A helical minibinder for a phage XRE family regulator

The starting design was a 91-residue helical minibinder with no reliably defined seat on its target, an XRE family transcriptional regulator from unclassified Caudoviricetes. All structures here were modelled, and the binding outcomes were predicted from them rather than measured.

Target sequence, possibly one domain of the protein: MTKKHNIKIELEEMMWKRRIKSVNQLSKMTGLARTTITRILKGEAEQISFETLEKLCDVLQCDVADLIVRRKDEVS

Starting binder: DDDEAEAELEELIRERQEAKKEFRRLISSGKLQEDDIIILANLLSIAGQMLKRVDREIAKGKKDSARIKRRMKLLEQFIEQIAEFIEEAES

The predicted pose of the binder on its target:
Amino acid sequence: MTKKHNIKIELEEMMWKRRIKSVNQLSKMTGLARTTITRILKGEAEQISFETLEKLCDVLQCDVADLIVRRKDEVS
Amino acid sequence: DDDEAEAELEELIRERQEAKKEFRRLISSGKLQEDDIIILANLLSIAGQMLKRVDREIAKGKKDSARIKRRMKLLEQFIEQIAEFIEEAES
Repeated sequence: MTKKHNIKIELEEMMWKRRIKSVNQLSKMTGLARTTITRILKGEAEQISFETLEKLCDVLQCDVADLIVRRKDEVS
Repeated sequence: DDDEAEAELEELIRERQEAKKEFRRLISSGKLQEDDIIILANLLSIAGQMLKRVDREIAKGKKDSARIKRRMKLLEQFIEQIAEFIEEAES
């Protein structure tokens, strides 16, 4: 039932790299609602605000290119 | 300097318009997957909305021009990534 998007937000890998282990922890650090973070993790965030991207990049200490990526399942 | 920020904003607006033009061209040629069309259209819309917001911030004479410049740099990265995704979606 997973939507086939070739482009997604790779939030889980970035959290792992920064040793952020929970939605609650990321929510506290970013000020984002837990539901917003959960939707991104499930691949259900079809509309994401630039402010959300900005906060994630700041907290995860990454560039946009690290966060918005092409899904490998469809393309080699 | 407000003039420098305005020039950078105009360049970013132009870059987004170029990406949108290429996006529309690929849609017309049938080269984009339906799922990519939905995501790319949304990303272009987000970029456009943020460009308008930064334009308002510059017009208001925001005191923290370093913060405005950092936002514009992130916005530049965002627009460039969208353009790269559009080009990669064709191949």

1. Owing to I46F, the complex was predicted to weaken. Position 46 lay in the binder's second helix, but neither version docked convincingly, so no contacts could explain why the aromatic ring fared worse than isoleucine. The starting design was kept.

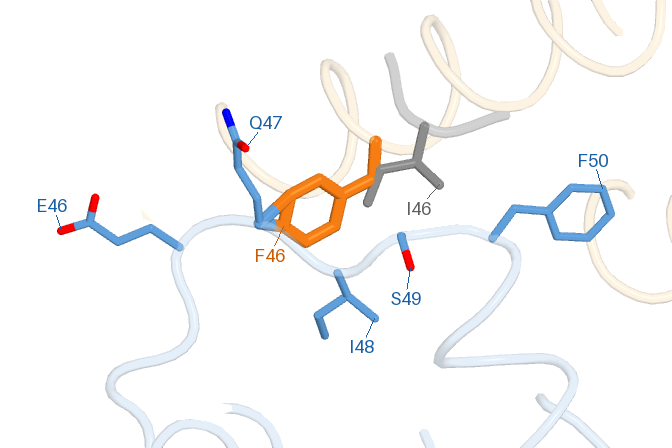
I46F near target I48, S49 and F50, with the old side chain gray, the new one orange and target residues blue. Throughout, dashed lines are the polar contacts of just the one model drawn; some don't hold up in repeat predictions, and the text doesn't count them.

2. Following N42R/L74K, the target was expected to be bound less well than by the starting design. These changes added positive charge to helices 2 and 3 and removed a hydrophobic side chain. The placement remained uncertain, leaving the cause open, and neither was kept.

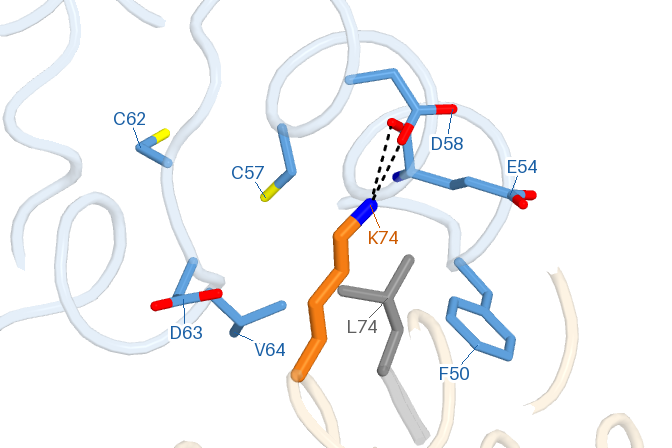
L74K near target F50, E54, C57 and V64.

3. What I38K/S45N/M50E/Q81T produced was tighter predicted binding, along with a well-defined pose. Binder E50 in helix 2 lay against target F50, and T81 in helix 3 met target V64, a hydrophobic partner suited to threonine's methyl group. Binder K38 only grazed target E46, and N45 made no consistent contact. No single change could be credited, and all four were carried forward.

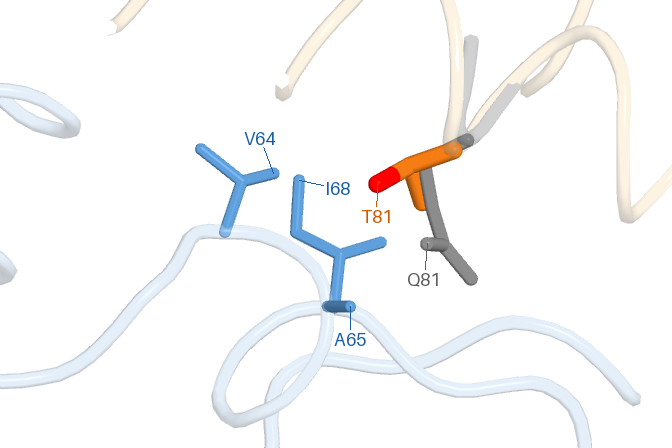
Q81T beside target V64, A65 and I68.

4. The I39V/I46V mutant was about level with the best design so far in predicted binding. Position 39 still touched target I7, while position 46 kept target F50 and traded I48 for S49. Binder N42 gained a hydrogen bond to the target's I48 backbone, but binder R71 lost its packing against target F50 and E54. These shifts may have cancelled, and the isoleucines stayed.

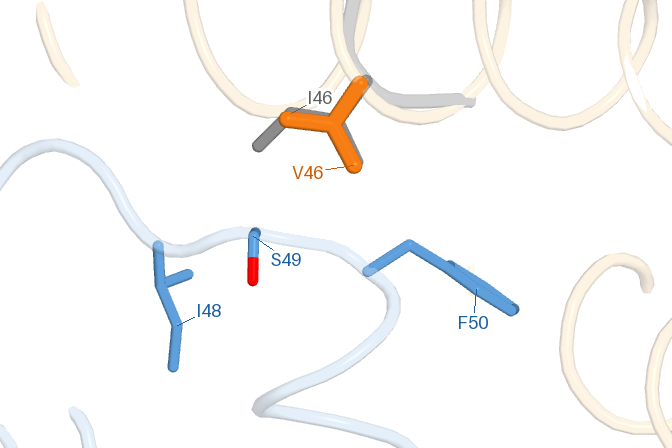
I46V beside target I48, S49 and F50.

5. In terms of predicted binding, L43V/E50Y made the binder far inferior to the best design so far. Binder L43 had made no lasting contact, whereas E50 had rested on target F50. The mutant lost its defined pose, perhaps because tyrosine was too bulky there, although valine's poor helix propensity could also have mattered.

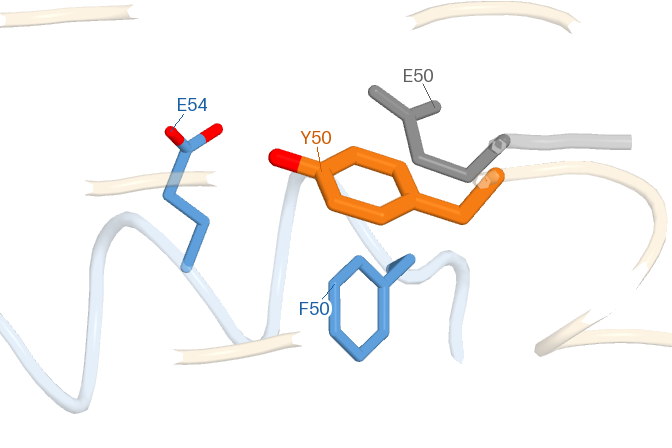
E50Y near target F50 and E54.

6. Owing to L43I/E50R/L74F, the modelled complex weakened greatly and had no dependable arrangement. Binder L74 had fitted among target F50, E54, C57 and V64, where a rigid ring may have been hard to accommodate. The charge reversal at binder position 50, beside target F50, was another plausible cause.

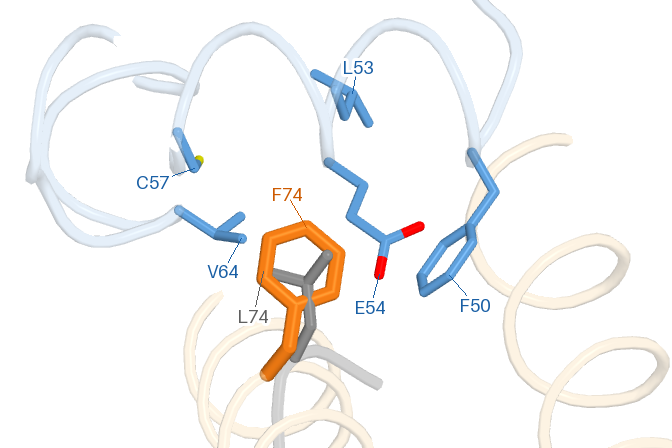
L74F among target F50, L53, E54, C57 and V64.

7. Following K38H/E50W/Q77V/F85L, predicted binding fell far below that of the best design so far, and the docking became uncertain. Binder Q77 had hydrogen-bonded to target D63 and the V64 backbone, which a valine side chain cannot do. Binder F85 had spanned target I7, I68, V69 and R70, a strand surface that leucine would probably cover less fully.

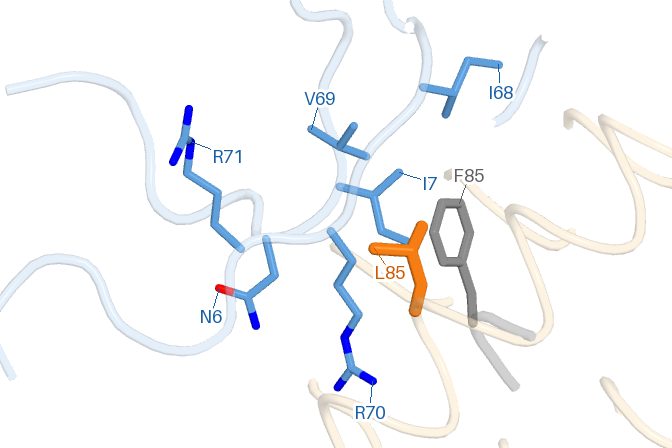
F85L, overlaid on the earlier design's pose, near target I7, I68, V69 and R70.

8. What Q33D/I46L/E50R/F78Y produced was much weaker computed binding, with no settled pose. Binder I46, E50 and F78 had all touched target F50, while loop residue Q33 had only brushed target K4. Since F78 had also reached target L53 and I68, tyrosine may have pushed a hydroxyl into hydrophobic surroundings.

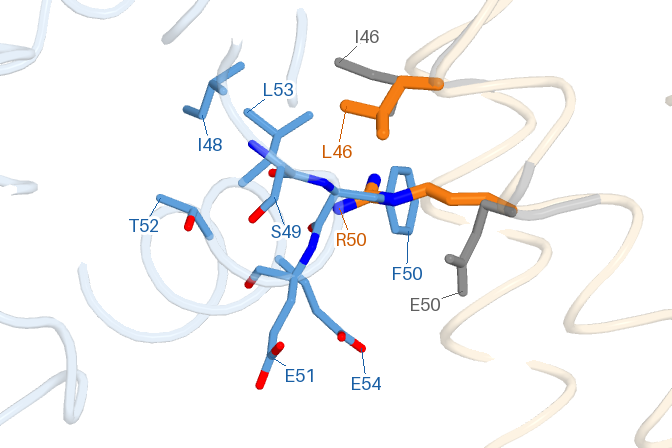
E50R and I46L, overlaid on the earlier design's pose, near target I48, S49 and F50.

9. The D35S/D36E mutant was predicted to be a much stronger binder and became the best design so far. Binder D36 had merely skimmed target H5, N6, I7 and R70, but the longer glutamate packed against H5 and formed a salt bridge with that arginine. Serine 35 eased away from target H5. Elsewhere, the binder's own R70 gained a salt bridge to target E54, against which binder R71 stopped packing. Glutamate's reach was an attractive explanation, though removing the neighboring negative charge may also have helped.

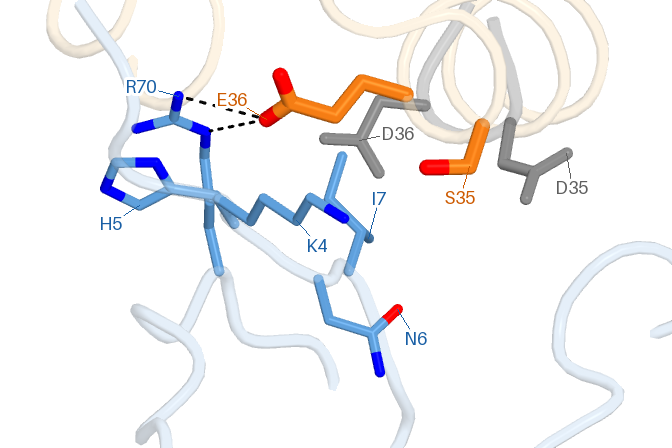
D36E and D35S beside target H5, N6, I7 and R70.

10. For binding the target, Q33S/I39H/N42M/I46A was predicted to leave the binder far inferior to the best design so far. Methionine 42 touched target E46 and Q47 but lacked asparagine's hydrogen bond to the E46 backbone. Alanine 46 gave up target F50 and scarcely reached I48, and serine 33 let go of target K4. Histidine 39 maintained contact with target I7, so the other changes seemed likelier causes.

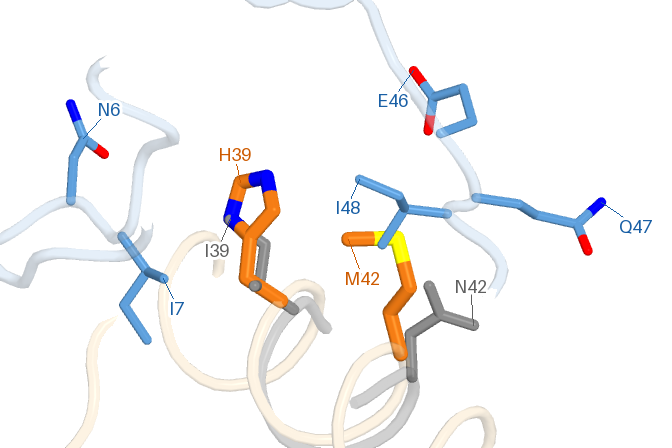
N42M and I39H near target I7, E46, Q47 and I48.

11. Owing to L74Y/F78R/F85W, the complex was expected to weaken severely, and the binder could no longer be placed reliably. Binder L74 and F78 had shared target F50, L53 and V64, while F85 had covered the target's strands. Putting a charge between enlarged side chains probably disrupted this hydrophobic face of helix 3.

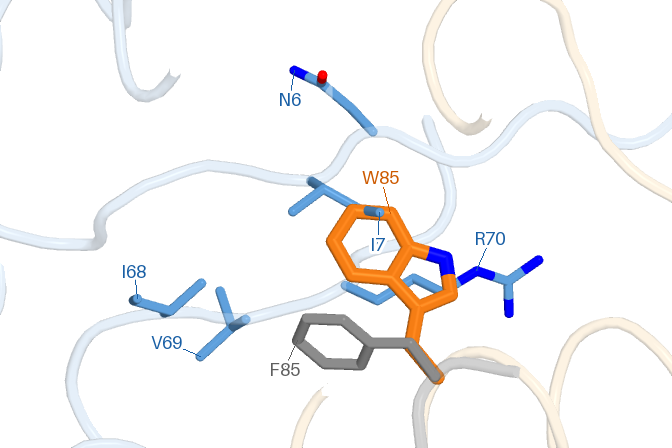
F85W, overlaid on the earlier design's pose, near target I7, I68, V69 and R70.

12. Following F78I, the target was predicted to be bound better, and this mutant became the best design so far. Isoleucine kept target F50, L53 and V64 while giving up I68. Binder E36 gained packing against target I7, and binder N42 left target E46 to touch Q47 and hydrogen-bond to the I48 backbone. The salt bridge from binder R70 to target E54 disappeared. The smaller hydrophobe may have let both helices settle more comfortably.

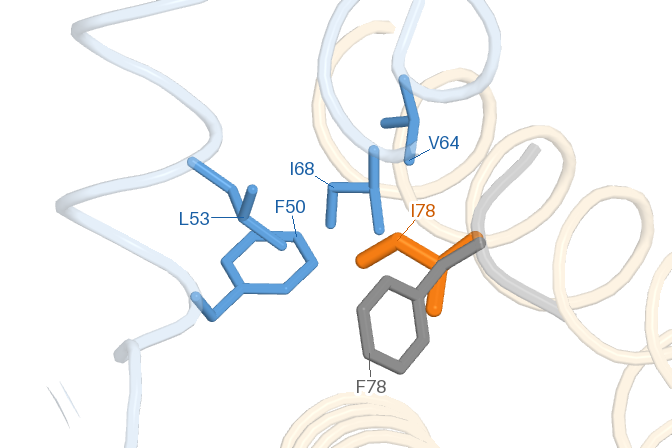
F78I beside target F50, L53, V64 and I68.

13. What E50V/E88D produced was far weaker predicted binding. Valine still touched target F50, but binder L75 and I78 lost that ring. Aspartate 88, probably too short, hardly reached target R70, with which glutamate had formed a salt bridge. A new bridge from binder K38 to target E46 and added packing against target I48 apparently did not compensate.

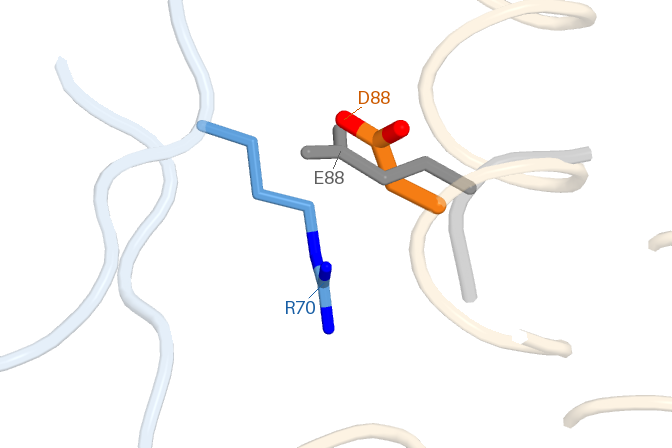
E88D beside target R70.

14. The L74R/Q77L/E84Q/E88D mutant was computed to bind far more weakly than the best design so far, and its placement was unresolved. Arginine replaced a leucine that had lain against target F50 and E54. Leucine 77 could not supply glutamine's hydrogen bonds to target D63 and V64, and position 88 was shortened again. Binder E84 had only grazed target A65, so its replacement presumably mattered less.

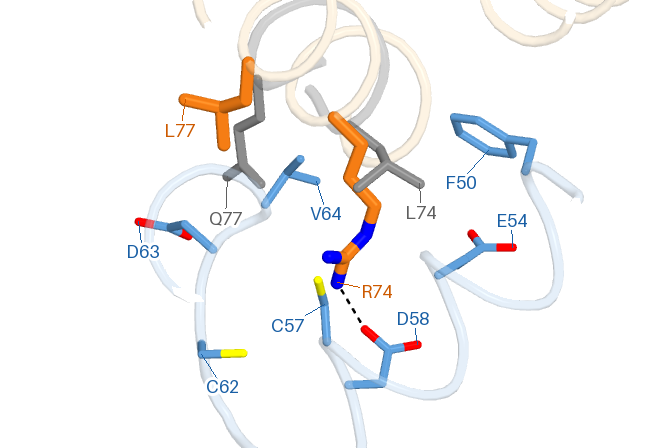
L74R and Q77L near target F50, E54, D63 and V64.

15. In terms of expected binding, Q33Y/I39V/N42H/L74K made the binder far inferior to the best design so far. Lysine 74 kept target F50 and E54, adding C57 and a salt bridge to D58. Histidine 42 preserved the bond to the target's I48 backbone, and valine 39 still met target I7. However, tyrosine 33 found no steady partner, and binder E36, L43 and I46 lost target H5, I68 and S49, respectively. These mixed shifts did not readily explain so large a drop.

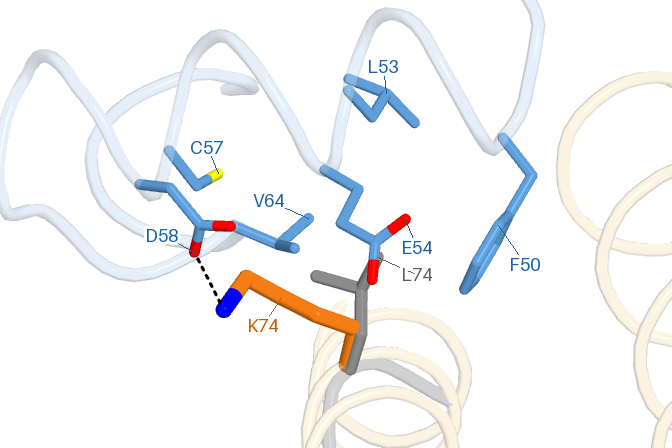
L74K near target F50, E54, C57 and D58.

16. Owing to I39H/L40I/R71K, the modelled complex strengthened, and all three changes were kept. Histidine 39 retained packing against target I7, added a hydrogen bond to its backbone and reached target I9. Isoleucine 40 touched I7 as leucine had, and lysine 71 preserved arginine's contact with target F50 and salt bridge to E54. A ring able both to pack and to bond to a strand backbone seemed the likeliest contributor, although it was never tested alone.

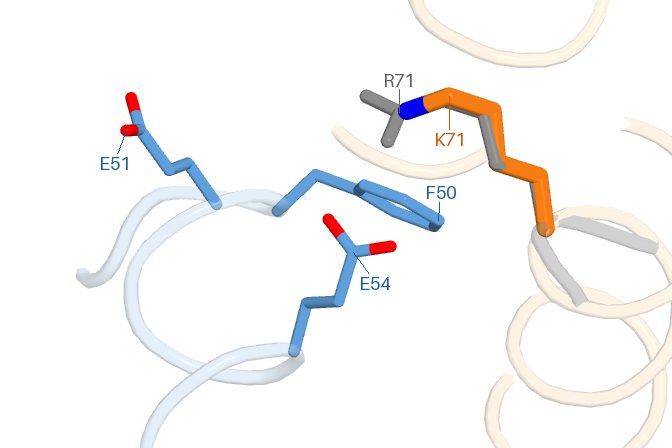
R71K beside target F50, E51 and E54.

17. Following Q33E/L43D/L74M, the target was expected to be held far less well than by the best design so far, and no clear pose emerged. Binder L43 had by now come to rest against target I68, so aspartate probably placed a charge on a hydrophobic surface. The changes at position 33, near target K4, and position 74, against target F50, E54 and V64, could also have contributed.

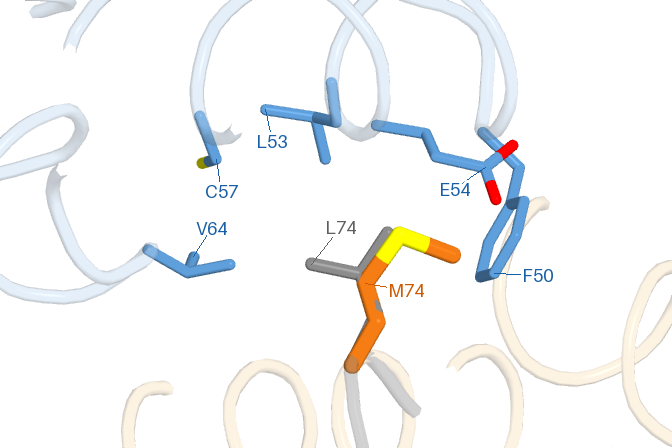
L74M, overlaid on the earlier design's pose, near target F50, E54 and V64.

18. What E36V/L74K/Q77N/A89S produced was much weaker predicted binding, without a trustworthy docking. Valine 36 could not form the salt bridge to target R70, lysine 74 brought charge toward target F50 and V64, and asparagine 77 may have fallen short of target D63. Binder A89 had made only glancing contact with target R70.

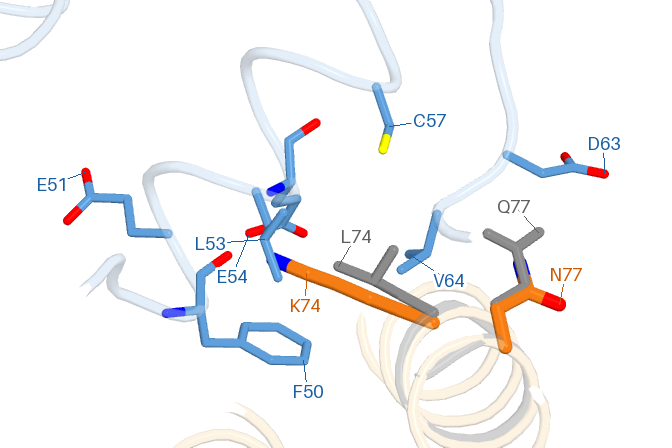
L74K and Q77N, overlaid on the earlier design's pose, near target F50, E54, D63 and V64.

The best design overall was mutant 16, which carried D35S/D36E/I38K/I39H/L40I/S45N/M50E/R71K/F78I/Q81T. It had a confidently modelled interface and was predicted to bind far better than the start.

Final binder: DDDEAEAELEELIRERQEAKKEFRRLISSGKLQESEIKHIANLLNIAGQELKRVDREIAKGKKDSARIKRKMKLLEQIIETIAEFIEEAES

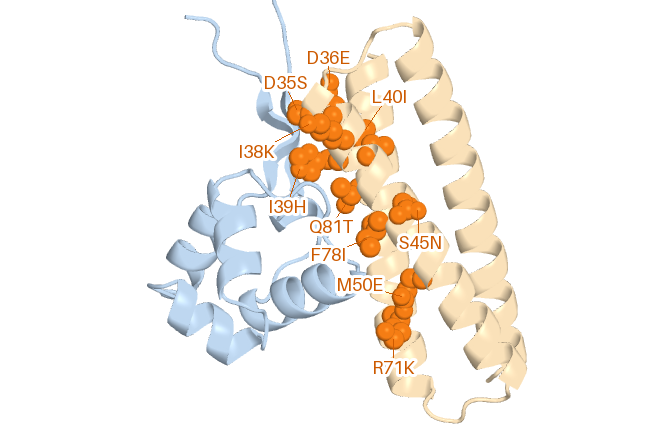
The final complex, with the target pale blue, the binder pale orange and side chains that differ from the start as orange spheres.

For this target, the predictions favored two helices covering a hydrophobic surface. Medium-sized aliphatic side chains at binder positions 46, 74, 75 and 78 surrounded target F50, flanked by binder E50 and K71, while T81 met target V64. On the strands, binder I40, L43 and the aromatic F85 covered target I7 and I68. Only the gain from isoleucine over phenylalanine at 78 was isolated by a single change.

Around this core, the predictions favored polar side chains of suitable reach: glutamates at 36 and 88 for target R70, a basic residue at 71 for target E54, and glutamine at 77 for target D63 and the V64 backbone. Binder S35 and H39 supplied hydrogen bonds to the target backbone at I7, and binder N42 did so at I48. The predictions disfavored charges at binder positions 43, 74 and 78, replacement of binder E50, L74, Q77 or F85, and a shorter acid at 88, although each of these cautions came from mutants carrying several changes.